A tryptophan sits in a loop of this thioredoxin from Enterobacterales, just ahead of the pair of cysteines typical of the family. Its broad indole ring marks one edge of the site considered here, which continues over a largely hydrophobic helical stretch and into a neighbouring loop. The binder was a nanobody of 112 residues, and a script chose its substitutions, applying each set to the best design so far, the incumbent. All structures and binding effects described here were inferred by computation, and none was observed in an experiment.

The target sequence: MSELKKYDENNFCEIERYSGVSVVRLYADWCAPCRQSDVFFREFARQLPEDIRTGVVNVILAPTLTWKYDIASIPVTLFFRQGQLVKRAYGPKSISELSRDLMGAKDQQAYH

The starting nanobody: EVQLVESGGGLVQAGGSLRLSCVASGITIRNSFLAWYRQPPGNERDWVATIAGDETGYADSVKGRFTVSRDNAKNTLYLQMNSLEPEDTATYYCWDYRNRIWGQGTLVTVSS

This is the structural model for those sequences.
Amino acid sequence: MSELKKYDENNFCEIERYSGVSVVRLYADWCAPCRQSDVFFREFARQLPEDIRTGVVNVILAPTLTWKYDIASIPVTLFFRQGQLVKRAYGPKSISELSRDLMGAKDQQAYH
Amino acid sequence: EVQLVESGGGLVQAGGSLRLSCVASGITIRNSFLAWYRQPPGNERDWVATIAGDETGYADSVKGRFTVSRDNAKNTLYLQMNSLEPEDTATYYCWDYRNRIWGQGTLVTVSS
């Protein structure tokens, strides 16, 4: 059983360089809604095709992402397409909600 | 209104120590998500250390040498820097996640 990949300041560029779709969740251990929704994101990610990159970021170890991507609150799920952020989904999310967000993000054009 | 003021920078010999301060007004340090960044001459700002709640994090390049802490009575964030190296030369900034503000910075120069 694969663990979700952990991104940080050093390796987040892998998401920014990926030409496909990526789904990354930002969290912190002190964040109760983050802890409460962790299992849903893990199950959602487990069900995705191999060509969709998934992972998590502890913002304590990557605070630059919070200002680079204008993150208003955590937890948040970030959807990237062609290395560009196309959607921020704030709050604890169910698998159904995440699936709807992913479908919307796959249909959007990448913008600069 | 929120204000962050760094101090304690200066010229120090390699191997030396220095403690930086970031005095906050308009927020309570105890409950804040705060970070130290540094900007080497001619470069972008790099993350150094984070403190939020009971959790701390450090960039690999400073781990074991730098310690972030706070004094709630003085509403002040500290960065203790030990075993300084010339590559630690930079302007050091404190940053507050909630209000998205930076301090004005304090210059640290480490001579060999």

Residues are numbered sequentially along each chain, without an antibody numbering scheme, and every substitution is in the nanobody. In the starting model, its framework did much of the touching: Tyr37 hydrogen-bonded to the target's Thr64 and Trp67, Trp47 lay against the target's Glu9, Leu61 and Pro63, and Asp60 hydrogen-bonded to the target's Asn10. CDR1 and CDR2 faced the region around target Trp30 and Ile60, while CDR3 reached from target Thr66 to Ile71.

Thr50Val/Glu55Gly/Gly57Asp, all in CDR2, appeared in the model to impair binding severely. Thr50 had hydrogen-bonded to the backbone of target Ile60, Glu55 had touched that residue and Asp29 while bonding to target Asn58, and Gly57 had grazed target Ile60 and Leu61. The variant had no reliable pose. Lost hydrogen bonds or a new charge beside hydrophobic residues could each have contributed.

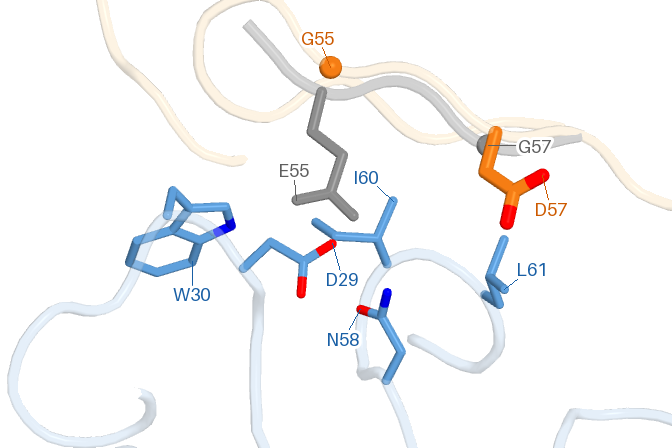
Glu55Gly and Gly57Asp laid onto the earlier pose near target Asp29, Asn58, Ile60 and Leu61, with old side chains gray, new ones orange and target residues blue. Dashes in these pictures mark polar contacts in a single prediction; the text goes by what most predictions agree on, which may be fewer bonds.

Following Phe33Leu, the target was predicted to be bound far more weakly than by the incumbent. This CDR1 ring had rested on the target's Trp30, Val59, Ile60 and Pro63, and with leucine the complex could not be placed with confidence. Leucine is also hydrophobic but covers less surface, which may have been too little in this setting.

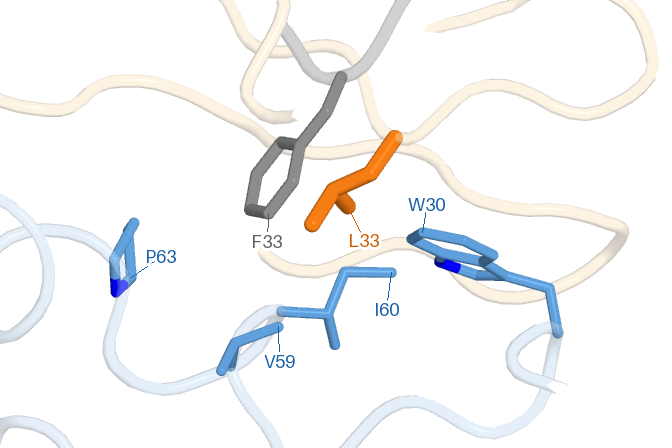
Phe33Leu beside target Trp30, Val59, Ile60 and Pro63.

Per the model, binding after Ile29Leu/Thr56Ile/Gly57Ala fell far below the incumbent's. Ile29 in CDR1 had made no steady contact, and the two CDR2 residues had only brushed the target around Ile60. Such faint contacts do not explain why no dependable pose remained, though a change in loop shape might.

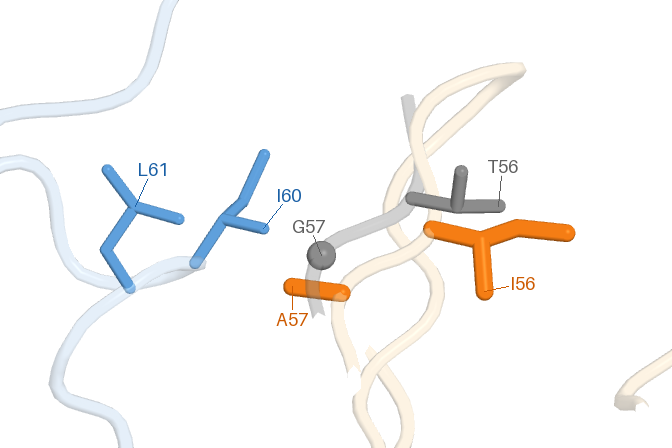
Gly57Ala and Thr56Ile near target Ile60 and Leu61.

Thr50Asp/Gly57Phe/Arg100Ile appeared to weaken predicted binding drastically. Arg100 in CDR3 had formed a salt bridge with target Asp70 and a hydrogen bond to the backbone of target Ile71, and an isoleucine side chain can do neither. CDR2 also received a charge and a bulky ring beside target Ile60. With no convincing pose, these effects could not be separated.

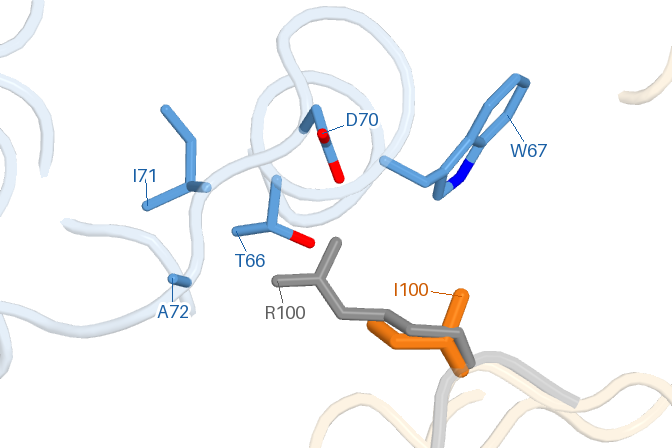
Arg100Ile laid onto the earlier pose, with target Trp67, Asp70 and Ile71.

With Asn31Gly/Ala52Arg, the target was expected to be bound better than before, and this design became the incumbent. Position 31 in CDR1 made no steady contact in either form. Position 52 in CDR2 lay against target Trp30 both as alanine and as arginine. A long, positively charged side chain can sit favorably on an indole ring, but the contact partner was unchanged and the glycine may have mattered too.

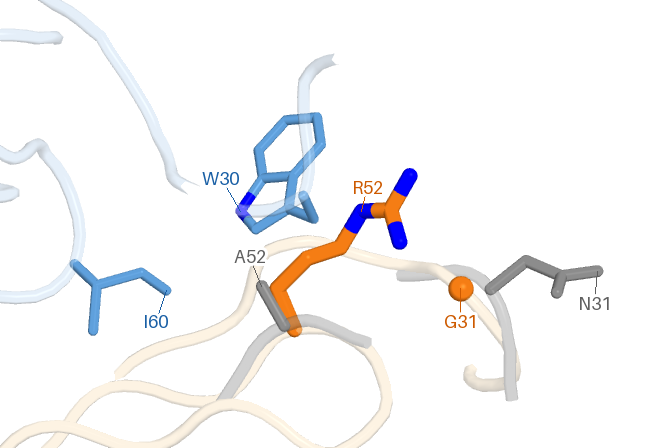
Ala52Arg and Asn31Gly, with target Trp30 and Ile60.

Modelled binding moved upward after Tyr97Trp, which was carried forward. The CDR3 tyrosine had touched target Thr66 and hydrogen-bonded to the backbone of target Ile71 and Ala72. Tryptophan kept the Thr66 contact and the Ile71 bond, and spread over target Ile71, Ser73 and Ile74. Elsewhere, the nanobody's Phe33 and Ala35 gained contact with target Ile60 and Pro63 respectively, while its Tyr37 stopped packing against target Thr64. The larger ring probably suited this loop because it covered more surface while still offering a hydrogen bond donor.

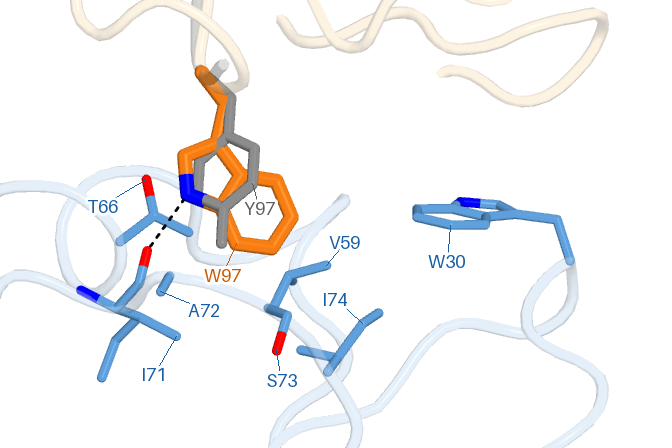
Tyr97Trp among target Thr66, Ile71, Ala72, Ser73 and Ile74.

Gly57Lys/Arg100Leu appeared to damage predicted binding badly, leaving no trustworthy pose. Leucine could not replace the arginine's bonds to target Asp70 and Ile71, and lysine put a long, charged chain where glycine had just skimmed target Ile60 and Leu61. Either could have been responsible.

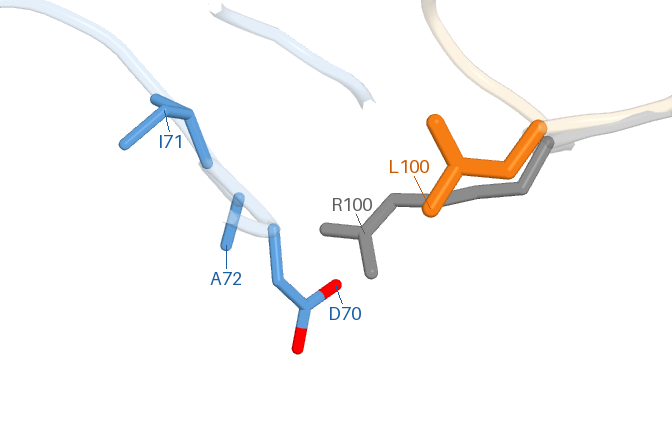
Arg100Leu laid onto the earlier pose beside target Asp70, Ile71 and Ala72.

Following Thr50Val alone, the computed hold on the target was far weaker than the incumbent's. Valine still touched target Ile60 and even reached Pro63, but the hydrogen bond to the Ile60 backbone disappeared. The two side chains are nearly the same shape, with a methyl in place of a hydroxyl, so the comparison pointed to that hydroxyl as an important anchor.

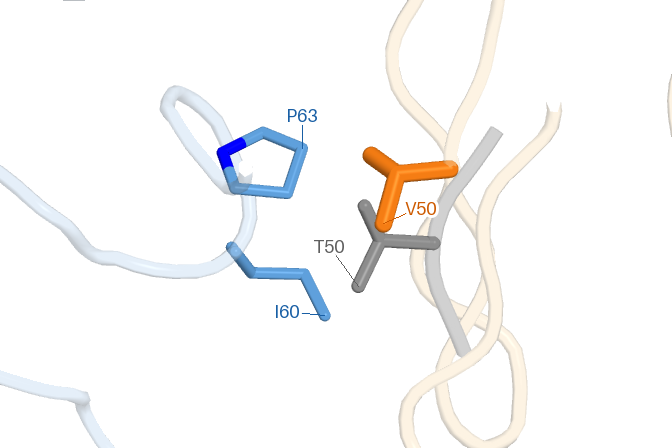
Thr50Val against target Ile60 and Pro63.

After Phe33Tyr/Thr50Pro/Arg100Ile, the model put binding far below the incumbent's and settled on no clear pose. The substitutions added a hydroxyl to the ring lying on target Val59, Ile60 and Pro63, and removed the side chains that had bonded to target Ile60 and Asp70. Proline may also have distorted the base of CDR2.

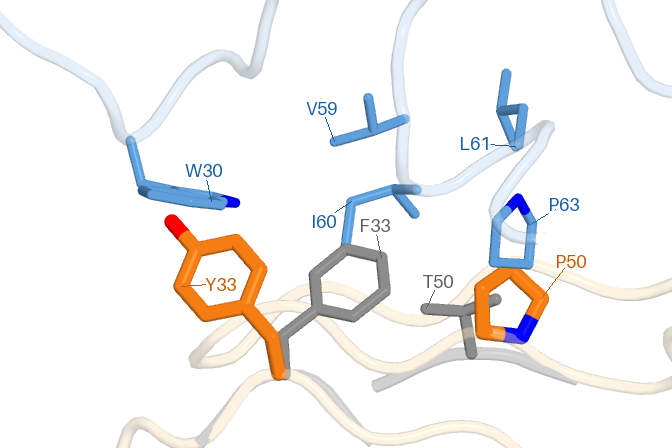
Phe33Tyr and Thr50Pro laid onto the earlier pose near target Val59, Ile60 and Pro63.

Phe33Tyr/Arg52Lys appeared to leave predicted binding about where it was, and the incumbent stayed. Tyrosine remained on target Val59 and Pro63, gave up Ile60 and added a hydrogen bond to the Val59 backbone. Lysine lay on target Trp30 as arginine had, and the nanobody's Trp97 now touched that ring too. Keeping an aromatic ring and a long cation seemed to be tolerated, although the added bond brought no net gain.

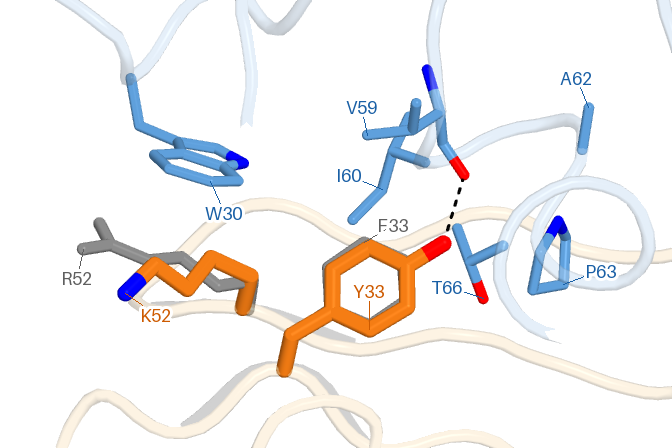
Phe33Tyr and Arg52Lys, with target Trp30, Val59, Ile60 and Pro63.

Following Arg52Asp/Arg100Asn, the target was predicted to be held much less well. Asp52 hydrogen-bonded to target Trp30 and touched both it and Ile60, but Asn100 lost the links to target Asp70 and Ile71 and only grazed Trp67. The nanobody's Trp97 also slipped off target Ile71 and Ser73. A loosened CDR3 was a plausible cause, as was the new negative charge in the vicinity of target Asp29.

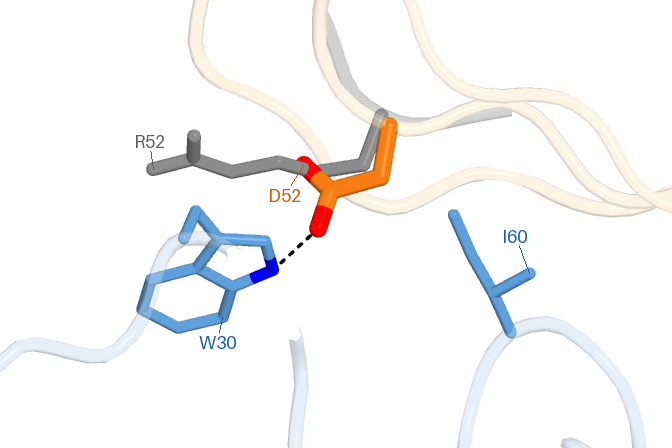
Arg52Asp next to target Trp30 and Ile60.

Per the model, binding dropped steeply after Arg52Leu/Thr56Leu/Trp97Asn. Leu52 kept contact with target Trp30 and added Ile60, which position 56 still only brushed. Asn97 hydrogen-bonded to target Thr66 but gave up all of the tryptophan's packing and its bond to the Ile71 backbone. That was the most visible loss, suggesting that a small polar group could not stand in for the ring.

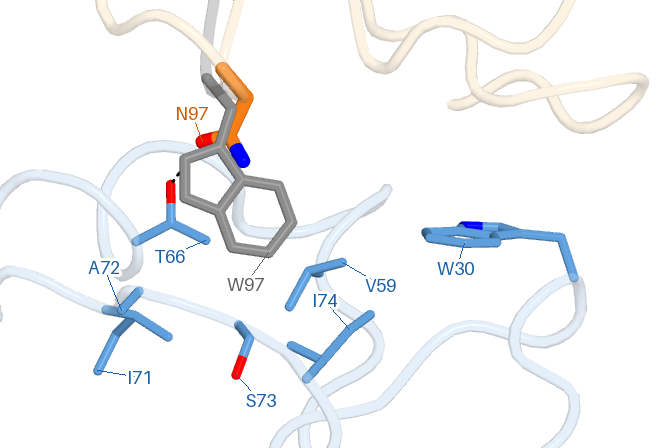
Trp97Asn, with target Thr66, Ile71, Ser73 and Ile74.

Thr50Lys/Arg52Met/Trp97Met appeared to impair modelled binding heavily, and no credible pose emerged. The design gave up the short hydroxyl side chain at target Ile60, the cation on target Trp30 and the ring at target Ile71 all at once. Methionine is hydrophobic, but lacks both the flat face and the donor of tryptophan.

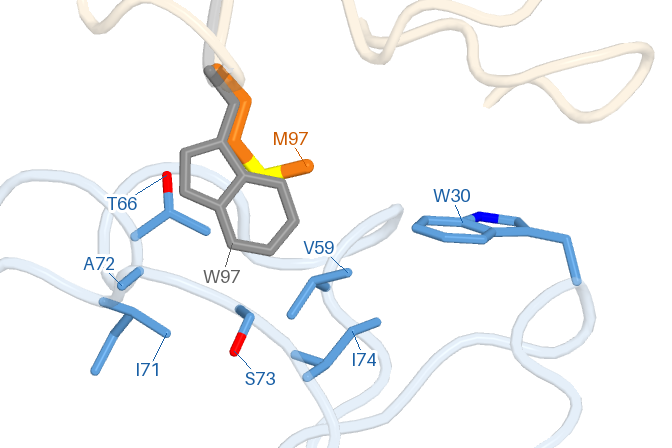
Trp97Met laid onto the earlier pose near target Thr66, Ile71, Ser73 and Ile74.

With Thr50Val/Glu55Tyr/Gly57Ser, binding was expected to be far poorer than the incumbent's, and the pose was uncertain. Tyrosine removed a negative charge near target Asp29, and serine added a side chain beside target Ile60 and Leu61. Since Thr50Val had been so costly alone, the result said little about its companions.

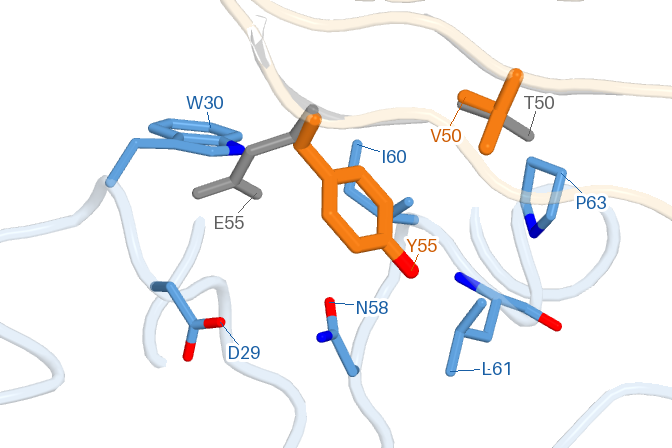
Glu55Tyr and Thr50Val laid onto the earlier pose, with target Asp29, Asn58, Ile60 and Pro63.

Computed binding went sharply downward after Phe33Val/Glu55His/Arg100Val, again without a reliable pose. Valine offered much less surface to target Val59, Ile60 and Pro63 than phenylalanine had, and at position 100 it could not pair with target Asp70. Any relief from removing the acid near target Asp29 was hidden.

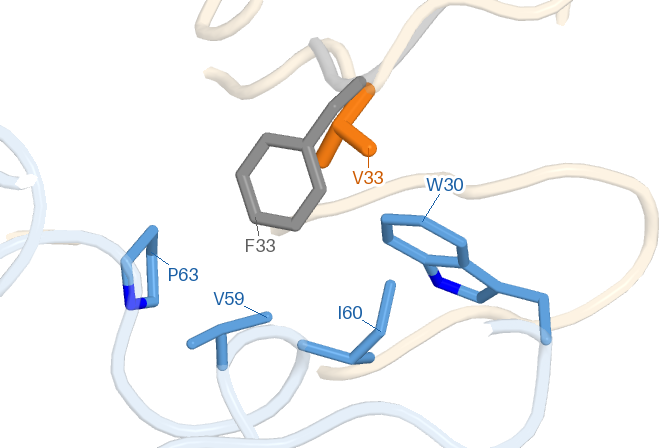
Phe33Val laid onto the earlier pose beside target Val59, Ile60 and Pro63.

Phe33Leu/Arg52Ala/Trp97Phe appeared to reduce predicted binding, plainly but not drastically. Leu33 touched target Trp30, Val59 and Ile60 but not Pro63, and Ala52 still met Trp30. Phe97 kept the tryptophan's packing partners but, having no side-chain donor, lost the bond to the backbone of target Ile71. The nanobody's Asp60 also lost its bond to target Asn10. Preserved packing may have limited the damage.

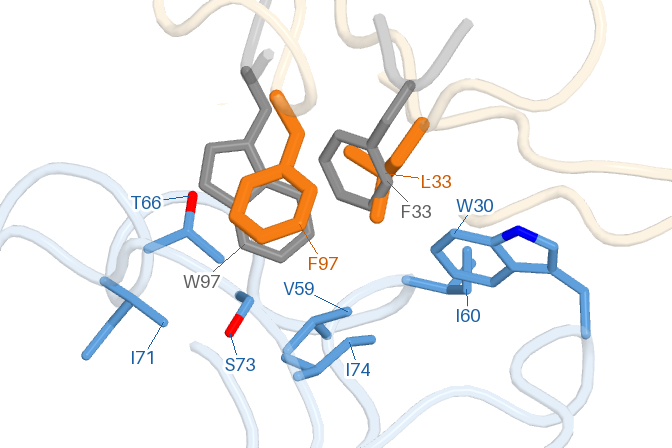
Trp97Phe and Phe33Leu, with target Trp30, Val59, Ile60, Thr66, Ile71 and Ile74.

Following Phe33Leu/Asp54Gly/Glu55Asp, the target was predicted to be bound better, making this the new incumbent. Leu33 touched only target Val59, and position 54 had no steady contact before or after. Asp55 remained near the like charge of target Asp29 but now lay against Trp30 and Ile60, while the nanobody's Thr50 reached target Pro63. Phe33Leu alone had fared very poorly in the starting design, so its effect seemed to depend on its surroundings. A resettled CDR2 with one fewer acid may have compensated, but no substitution could be credited individually.

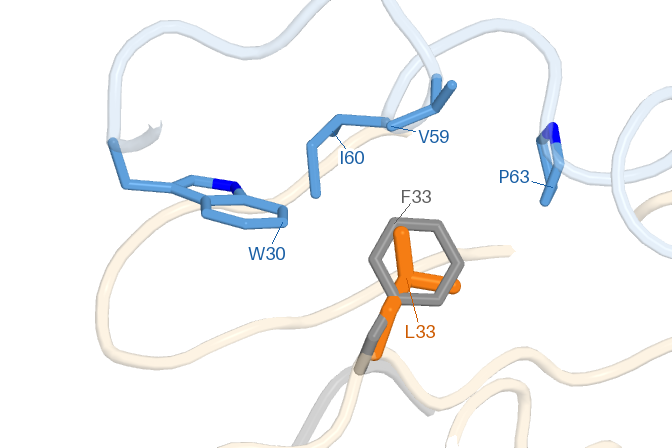
Phe33Leu, with target Trp30, Val59, Ile60 and Pro63.

Per the model, binding after Arg52Asp/Trp97Tyr sank far below the incumbent's, with no dependable pose. Returning to tyrosine undid the substitution that had extended packing over target Ile71, Ser73 and Ile74. Aspartate reversed the charge on target Trp30, close to the acidic Asp29, and both changes may have hurt.

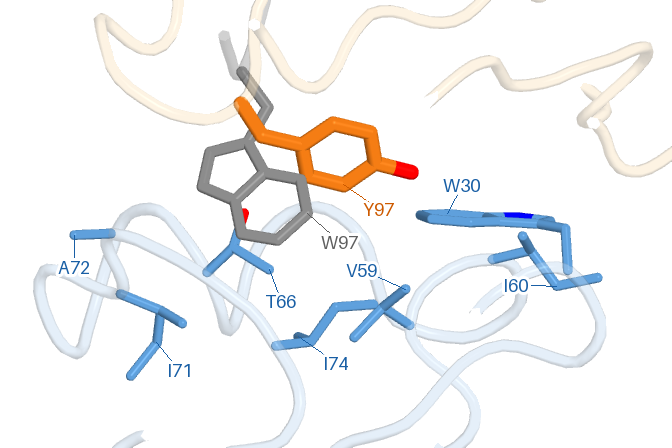
Trp97Tyr near target Thr66, Ile71, Ala72 and Ile74.

Thr50Asp appeared to cut predicted binding severely, and the complex could not be confidently placed. Threonine had bonded to the backbone of target Ile60 while resting on Ile60 and Pro63. Aspartate is polar too, but it normally cannot donate a hydrogen bond and is costly to bury. Together with the valine result, this suggested a need for a small, neutral side chain bearing a hydroxyl.

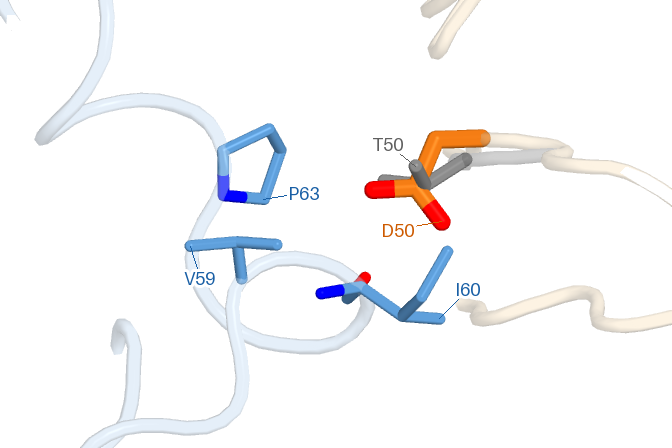
Thr50Asp laid onto the earlier pose beside target Val59, Ile60 and Pro63.

The best design overall therefore carried Asn31Gly/Phe33Leu/Ala52Arg/Asp54Gly/Glu55Asp/Tyr97Trp. It was predicted to bind far better than the starting nanobody, with a confidently modelled interface.

Its sequence: EVQLVESGGGLVQAGGSLRLSCVASGITIRGSLLAWYRQPPGNERDWVATIRGGDTGYADSVKGRFTVSRDNAKNTLYLQMNSLEPEDTATYYCWDWRNRIWGQGTLVTVSS

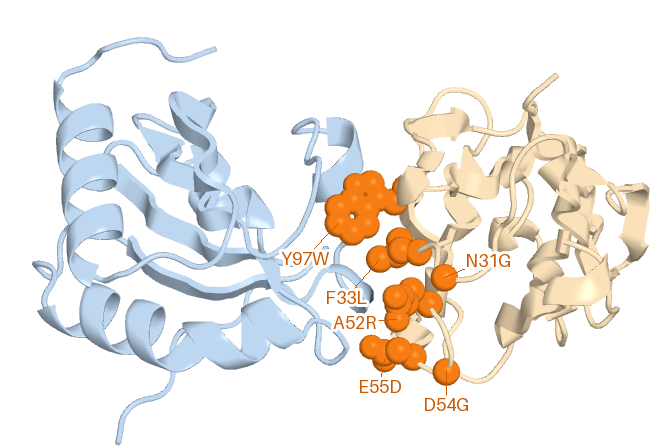
The whole final complex, with the target pale blue, the nanobody pale orange and the side chains that differ from the start as orange spheres.

For this target, the predictions favored hydrophobic coverage pinned by hydrogen bonds to its backbone. The clearest preferences, each supported by a lone substitution, were threonine at nanobody position 50, bonded to target Ile60, and tryptophan at 97, covering target Thr66 and the loop from Ile71 to Ile74. Arg100 paired with target Asp70, and every design lacking it did much worse, though always alongside other changes. Target Trp30 seemed well served by arginine or lysine at 52, and target Val59 by an aromatic residue at 33 or, in the right surroundings, leucine. The nanobody's Tyr37, Trp95 and Trp102 around target Trp67, along with Trp47 and Asp60, also carried the interface but were never varied.

The predictions argued against losing the hydroxyl at 50, shrinking the ring at 97 or removing the charge at 100. Aspartate at 52 and any replacement of Gly57 appeared only in poorly rated designs, so both deserve caution, although neither was tried alone.